Mutating a minibinder against a plant glutathione peroxidase

The target is a glutathione peroxidase from flowering plants (Mesangiospermae): MGGQSSKSVHEFIVKDAKGNDVNLSQYKGKVLLIVNVASQCGYTDQHYAEMAQLYEKYKDQGLEILAFPCNQFGAQEPGTNEEIQELACNRFKAKYPLFAKIDVNGQKQTPLYKYLKSSKSGLFRESIKWNFTKFLVDKQGNVVGRFTPENTPPGIEKDIKKLLGVASTNE

The starting design is a 77-residue minibinder: QRSRSYTFEELLSKFYALWKRRDSMSKREMKREFERLLEMARGDETLKRKVDFLIELYDEGEFNEDVKKRLEKALAR

The predicted pose of the binder on its target:
């Protein structure tokens, strides 16, 4: 099940870095930032640093960052899942989940990414174009935004705050 | 069949020229020019994906001269 017949990101199961199933229904009520990542890209250092800051700032208010390594853009994520996880944790201080390396385009694309690309807007139907493409998902599992790697975290932070309700209430 | 000897730098330069005159072109004309750029990248999947990324940045209104400089580094490898 996947693609345009699904109503929510929460209907998908993905693999963690060890190959275990992770049901995204566990993220109901959370705002999700879903990102295809690579460790050897010109965008890597800035994105990992800014994502780490964003996560620390909003994780206790309901933000989750779901990172999916992908080698399809310039072969810039060649390592094993373990090597990728260790680099993200130790060098880039990622404390949010990194999942198993995936394909985001083509016949072997994961069902999650087929759904992300096909959500209601025509622009969301287009293939992933590069590393660090970001999807923003509301608390109900609806895809509400797609951002290129040139969209820096400050611009996305405003959208995240709106979805979290930070400006109107505190936890 | 024509030679496909374009480099990314050459295609980025052609894309930049289109971007500079974007206000004198319709959306349909620009789409045709983008299709021509993709055709020039035929046979080189990595180059084709880089051109697709440029088109995405154009469609999102995110391309500018600073981005051009960053892309020369970010898409290198």
């Amino acid at each position: 099940m996947g693609g345009q017949s699904s109503k929510s990101v929460h209907e998908f199961i993905v693999k963690d870095a060890k190959g275990n199933d992770v049901n995204l229904s566990q993220y109901k009520g959370k705002v999700l930032l879903i990102v295809n990542v690579a460790s050897q890209c010109g965008y890597t250092d800035q994105h990992y640093a800014e994502m780490a800051q964003l996560y620390e700032k909003y994780k206790d208010q309901g933000l989750e960052i779901l990172a999916f390594p992908c080698n399809q853009f310039g072969a810039q994520e060649p390592g094993t899942n373990e090597e990728i996880q260790e680099l993200a944790c130790n060098r880039f201080k990622a404390k949010y989940p990194l999942f198993a390396k995936i394909d985001v385009n083509g016949q072997k694309q994961t069902p999650l990414y087929k759904y992300l690309k096909s959500s209601k807007s025509g622009l969301f139907r287009e293939s992933i174009k590069w590393n660090f493409t970001k999807f923003l998902v509301d608390k109900q599992g609806n895809v509400v935004g797609r951002f290129t790697p040139e969209n820096t975290p400050p611009g996305i932070e405003k959208d995240i705050k709106k979805l979290l309700g930070v400006a109107s209430t505190n936890e | 069949q024509r030679s496909r000897s374009y480099t990314f730098e050459e295609l980025l330069s052609k894309f930049y020229a289109l971007w500079k005159r974007r206000d004198s072109m319709s959306k349909r004309e620009m789409k045709r020019e983008f299709e021509r750029l993709l055709e020039m990248a035929r046979g080189d999947e990595t180059l084709k994906r880089k051109v697709d990324f440029l088109i995405e940045l154009y469609d999102e209104g995110e391309f500018n001269e600073d981005v051009k400089k960053r892309l020369e580094k970010a898409l290198a490898r």

The target site consists mostly of loops, spanning Gly42, Gln72 to Gln76, Gly122 to Arg125, Lys129, Trp130 and Thr148 to Asn151, with Tyr43 on a helix and Arg146 on a strand. Every structure and binding effect here is computed, not measured. Each variant is compared with the parent, the best design so far. Mutations always refer to the binder.

1. Q: The starting design has no reliable placement on the target, so its contacts are unknown. What does K50L, in helix 3, do?
A: It is predicted to weaken binding and is dropped. The placement stays uncertain, so contacts offer no explanation.

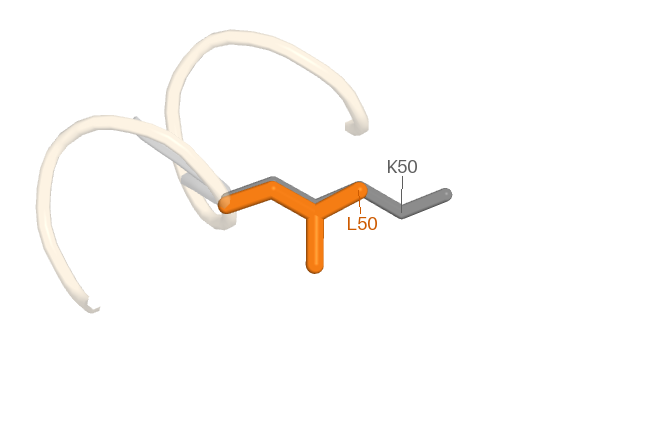
K50L, with the old binder laid onto the new pose and no target residue near enough to draw; close-ups show old side chains gray, new ones orange and target residues blue. Dashes in these pictures mark polar contacts in a single prediction; some don't hold up in repeat predictions, and the text doesn't count them.

2. Q: Does E62Q, removing a charge from a binder loop, make a difference?
A: Predicted binding is about the same, and the parent stays. Neither version docks convincingly.

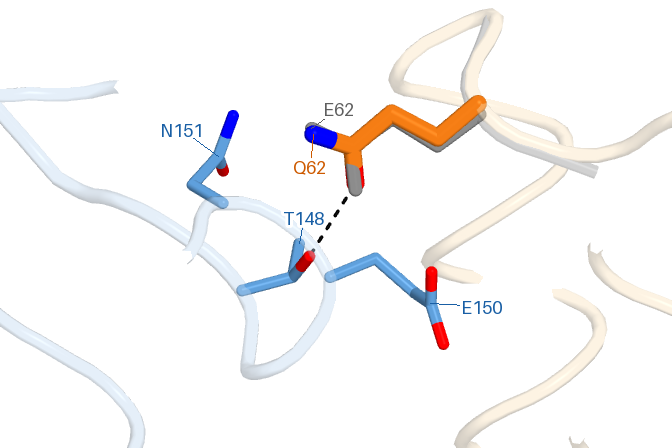
E62Q with target Thr148, Glu150 and Asn151.

3. Q: How about an aromatic ring at that position, E62F?
A: This variant is predicted to bind more weakly and is discarded. A ring may suit this loop less than a polar group, but no dependable pose supports the idea.

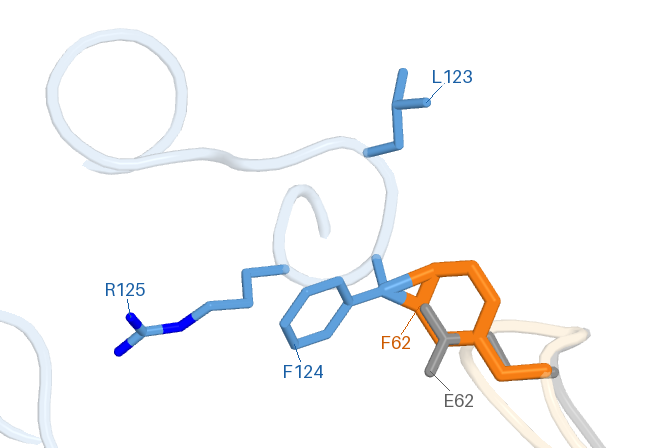
E62F with target Leu123, Phe124 and Arg125, the old binder laid onto the new pose.

4. Q: What follows from R70S, which trades a long, positive side chain in helix 4 for a small polar one?
A: Weaker binding is predicted, so Arg70 stays. The complex is too uncertain to say why.

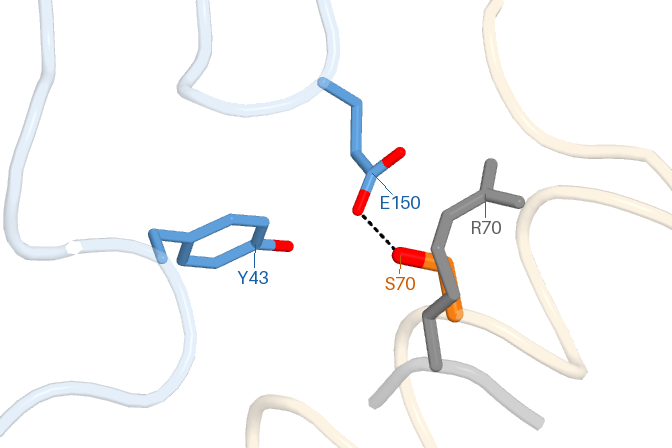
R70S with target Tyr43 and Glu150.

5. Q: What if L57N makes a hydrophobic position in helix 3 polar?
A: The mutation is predicted to weaken binding and is rejected. Asparagine favors helices less than leucine, which may matter, though the pose remains unresolved.

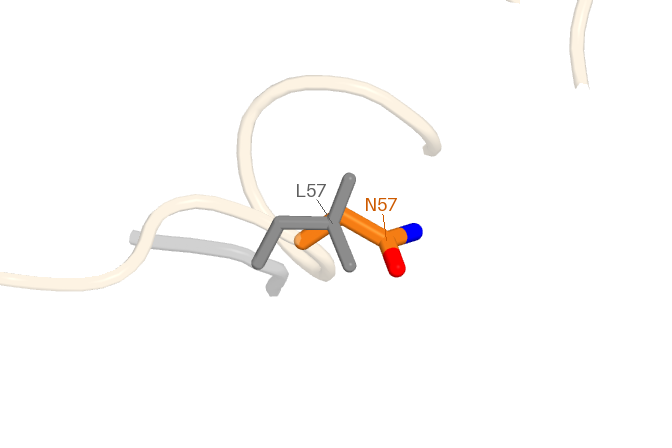
L57N, with the old binder laid onto the new pose and no target residue near enough to draw.

6. Q: How does V67F, enlarging a hydrophobic side chain in helix 4, fare?
A: It is predicted to bind more weakly, and Val67 stays. Again there are no trustworthy contacts to interpret.

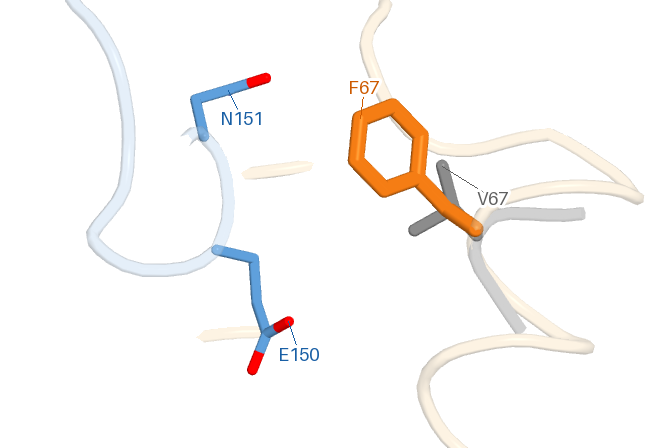
V67F with target Glu150 and Asn151, the old binder laid onto the new pose.

7. Q: What does R49N, putting a short, neutral amide in helix 3, do?
A: The variant is predicted to bind far more tightly and becomes the parent. A well-defined complex appears, with Asn49 hydrogen bonding to the backbone of target Gln72 and resting against Phe73 and Trp130. A compact polar group probably fits here better than long, charged arginine.

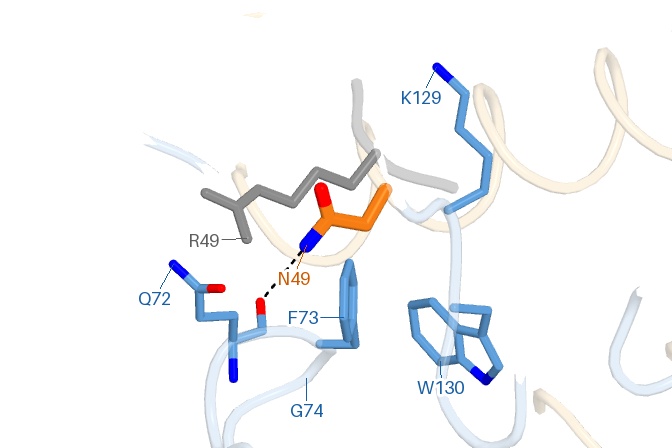
R49N with target Gln72, Phe73, Gly74, Lys129 and Trp130.

8. Q: With Asn49 touching target Gln72, Phe73 and Trp130, what comes of N49H?
A: It is predicted to strengthen binding and is carried forward. His49 keeps the same partners and the backbone hydrogen bond. Its flat ring plausibly offers the aromatic neighbors more surface than an amide does.

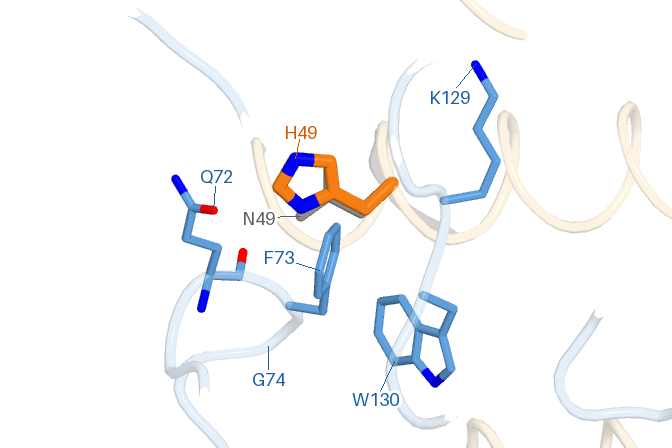
N49H with target Gln72, Phe73, Gly74, Lys129 and Trp130.

9. Q: Binder Lys50 now lies against target Trp130. What does K50L do in this setting?
A: Much weaker binding is predicted, and Lys50 stays. Leu50 still touches Trp130, but binder Ala74 loses target Tyr43 and binder Leu75 loses Trp130. Branched leucine may displace helix 4 where flexible lysine accommodates it.

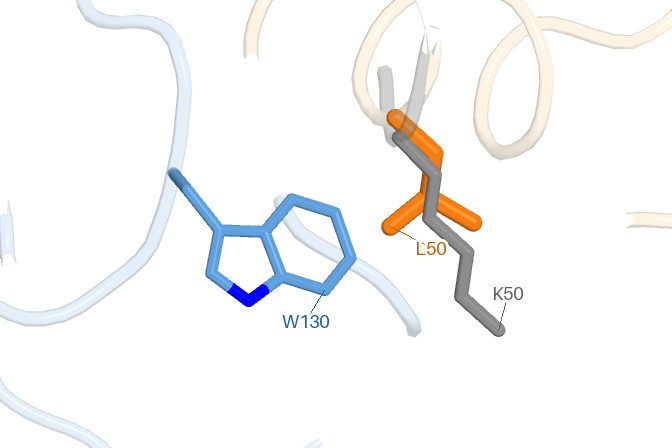
K50L with target Trp130.

10. Q: Binder Arg70 forms a salt bridge with target Glu150. What happens with R70A?
A: The variant is predicted to bind more weakly and is set aside. Ala70 only grazes Glu150. Losing the charge pair is the likely cost, and serine, tried earlier, could not supply it either.

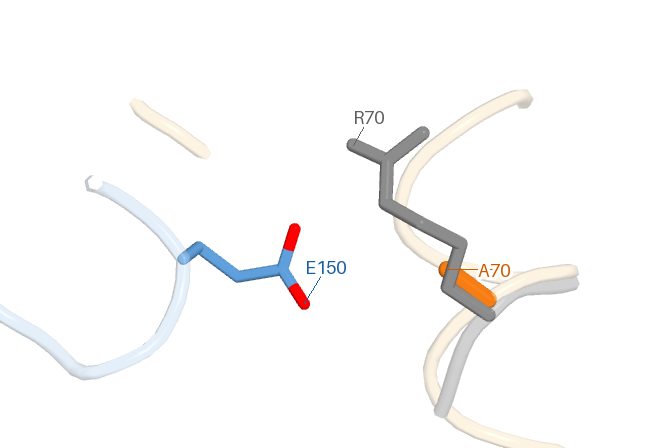
R70A with target Glu150.

11. Q: Binder Glu56 contacts target Lys129 and Thr148 and forms a salt bridge with Arg146. What is the effect of E56V?
A: It is predicted to weaken binding greatly and is rejected. The binder no longer has a reliable placement at all. This suggests that the acid anchors helix 3 to a positive patch, which short, uncharged valine cannot do.

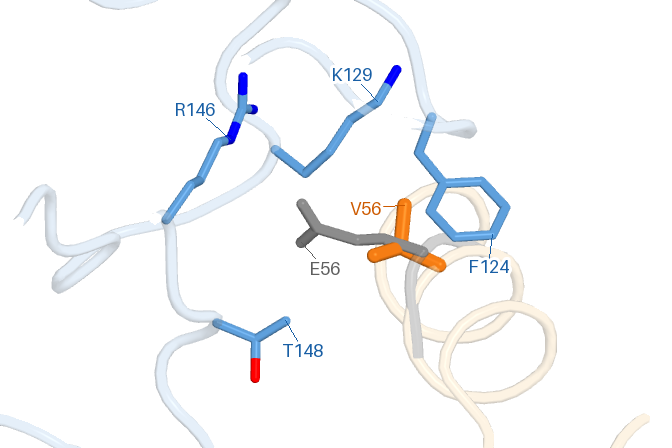
E56V with target Phe124, Lys129, Arg146 and Thr148.

12. Q: Binder Ala74, in helix 4, touches target Gly42 and Tyr43 and has a backbone-to-backbone hydrogen bond with Gly42. How does A74I fare?
A: Tighter binding is predicted, making this the new parent. Ile74 lies against both residues, although the hydrogen bond is gone. Its larger hydrophobic surface probably more than compensates.

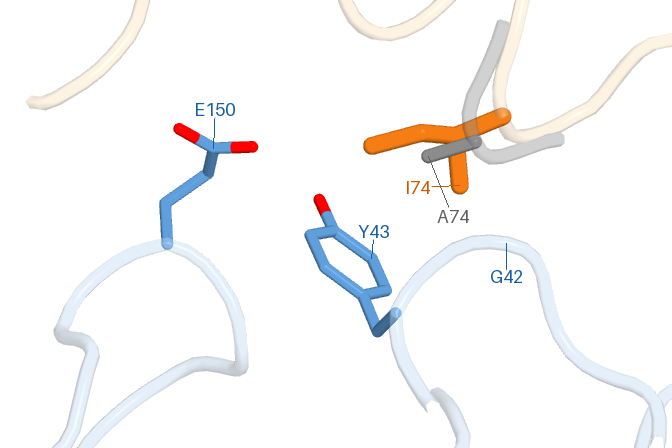
A74I with target Gly42, Tyr43 and Glu150.

13. Q: Binder Phe53 sits against target Tyr43, Lys129, Trp130 and Pro149, while binder Asp59 has no lasting partner on the target. What does F53Y/D59Y do?
A: The pair is predicted to strengthen binding, and both mutations are kept. Tyr53 retains those neighbors and adds hydrogen bonds to Tyr43 and the backbone of Glu150. Tyr59 meets target Leu123 and Phe124. Binder Asp52 and Ile55 also reach Phe124, and binder Glu60 bonds to the Leu123 backbone, while Asp52 gives up a salt bridge with target Arg125. Either the new polar bonds or the hydrophobic cover could explain the gain, and neither mutation is tested alone.

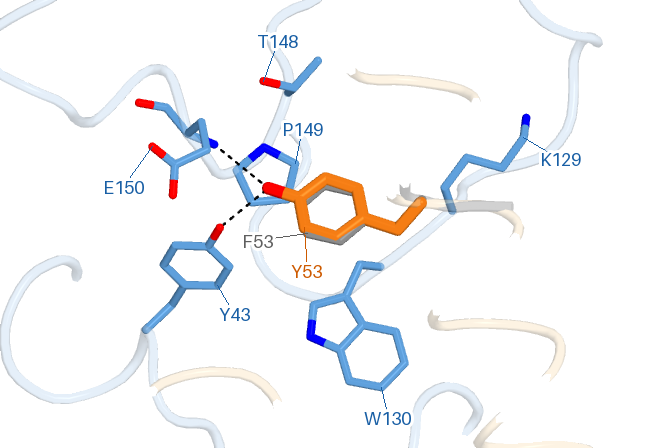
F53Y with target Tyr43, Lys129, Trp130, Thr148, Pro149 and Glu150.

14. Q: Binder Tyr59 covers target Leu123 and Phe124, and binder Glu62 hydrogen bonds to target Thr148 and Asn151. What comes of Y59M/E62H?
A: This variant is predicted to bind more weakly, so the parent stands. Met59 touches only Leu123, and His62 bonds only to Thr148. Binder Asp52 also loses Phe124, and Glu60 its bond to the Leu123 backbone. Both patches appear looser, but the cost cannot be assigned to either mutation.

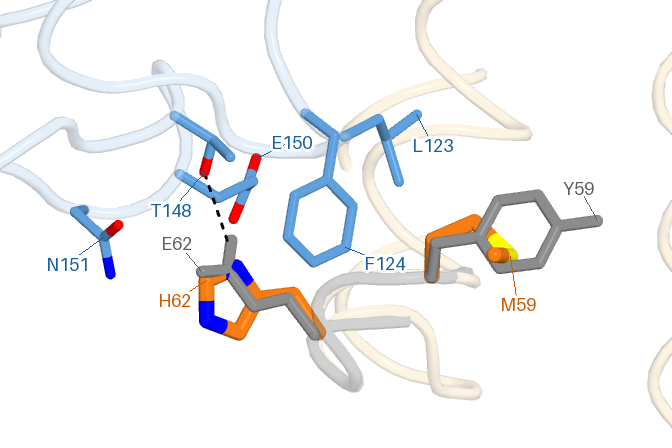
Y59M/E62H with target Leu123, Phe124, Thr148, Glu150 and Asn151.

15. Q: Binder Ile55 leans on target Phe124. Does trimming it with I55V matter?
A: Predicted binding is essentially unchanged, and Ile55 is retained. Val55 makes no persistent target contact, binder Asp52 loses Phe124, and binder Tyr59 loses Leu123 and Phe124. The contacts alone do not explain this tolerance; perhaps that target loop contributes little.

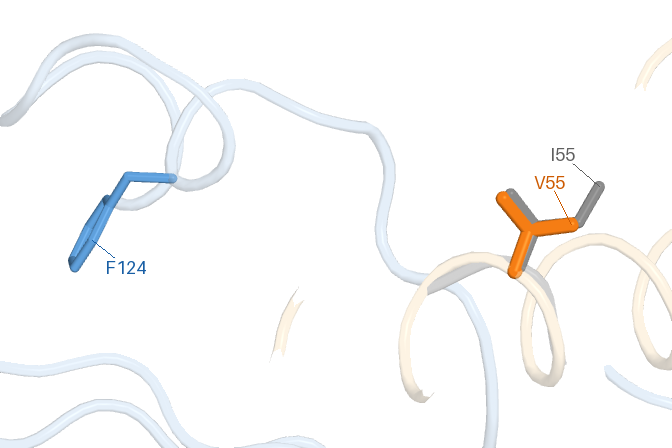
I55V with target Phe124.

16. Q: Binder Thr46, in helix 3, touches target Gly74. What does T46Y do?
A: It is predicted to weaken binding and is not kept. Tyr46 still touches Gly74 and finds no new partner. The ring may be an awkward fit, though the contacts show no clear cause.

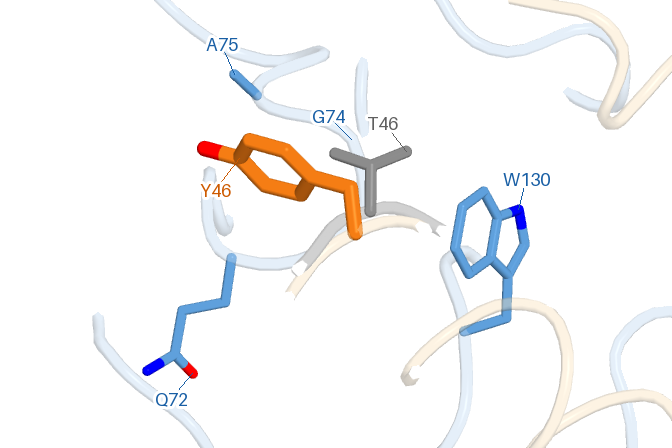
T46Y with target Gln72, Gly74, Ala75 and Trp130.

The best design is variant 13, which carries R49H/F53Y/D59Y/A74I: QRSRSYTFEELLSKFYALWKRRDSMSKREMKREFERLLEMARGDETLKHKVDYLIELYYEGEFNEDVKKRLEKILAR

It has a confidently modelled interface and is predicted to bind far more tightly than the starting design.

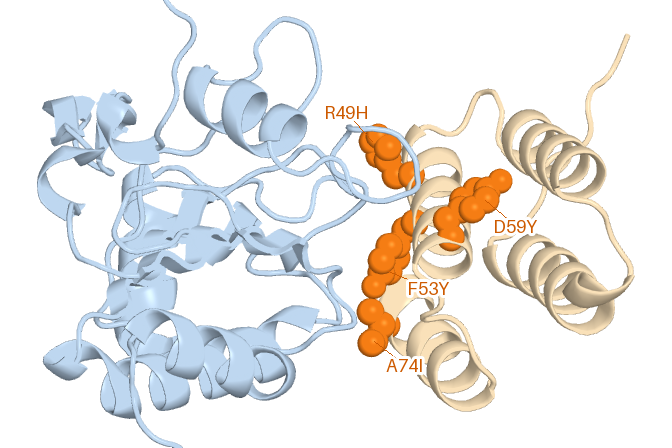
The final complex, with the target pale blue, the binder pale orange and side chains that differ from the start as orange spheres.

What does this target want from a binder? The predictions favor an interface carried by helix 3 and supported by helix 4. Position 49 calls for a compact polar side chain, histidine being the best tried, that bonds to the target's Gln72 backbone beside Phe73 and Trp130. Binder Glu56 pairs with target Arg146, and binder Arg70 with target Glu150. Flexible Lys50 suits target Trp130, and hydrophobic Ile74 suits target Gly42 and Tyr43.

Tyrosines at binder positions 53 and 59 are favored as a pair, the first bonding to target Tyr43 and the Glu150 backbone, the second covering Leu123 and Phe124. Contacts with those last two seem dispensable, and position 55 tolerates valine. Binder Glu62 bonds to target Thr148 and Asn151, though its separate worth is unsettled.

The predictions argue against arginine at 49, leucine at 50, tyrosine at 46, Y59M/E62H together, and removing the charge at 56 or 70. L57N, E62F and V67F are also disfavored, on the weaker evidence of uncertain poses.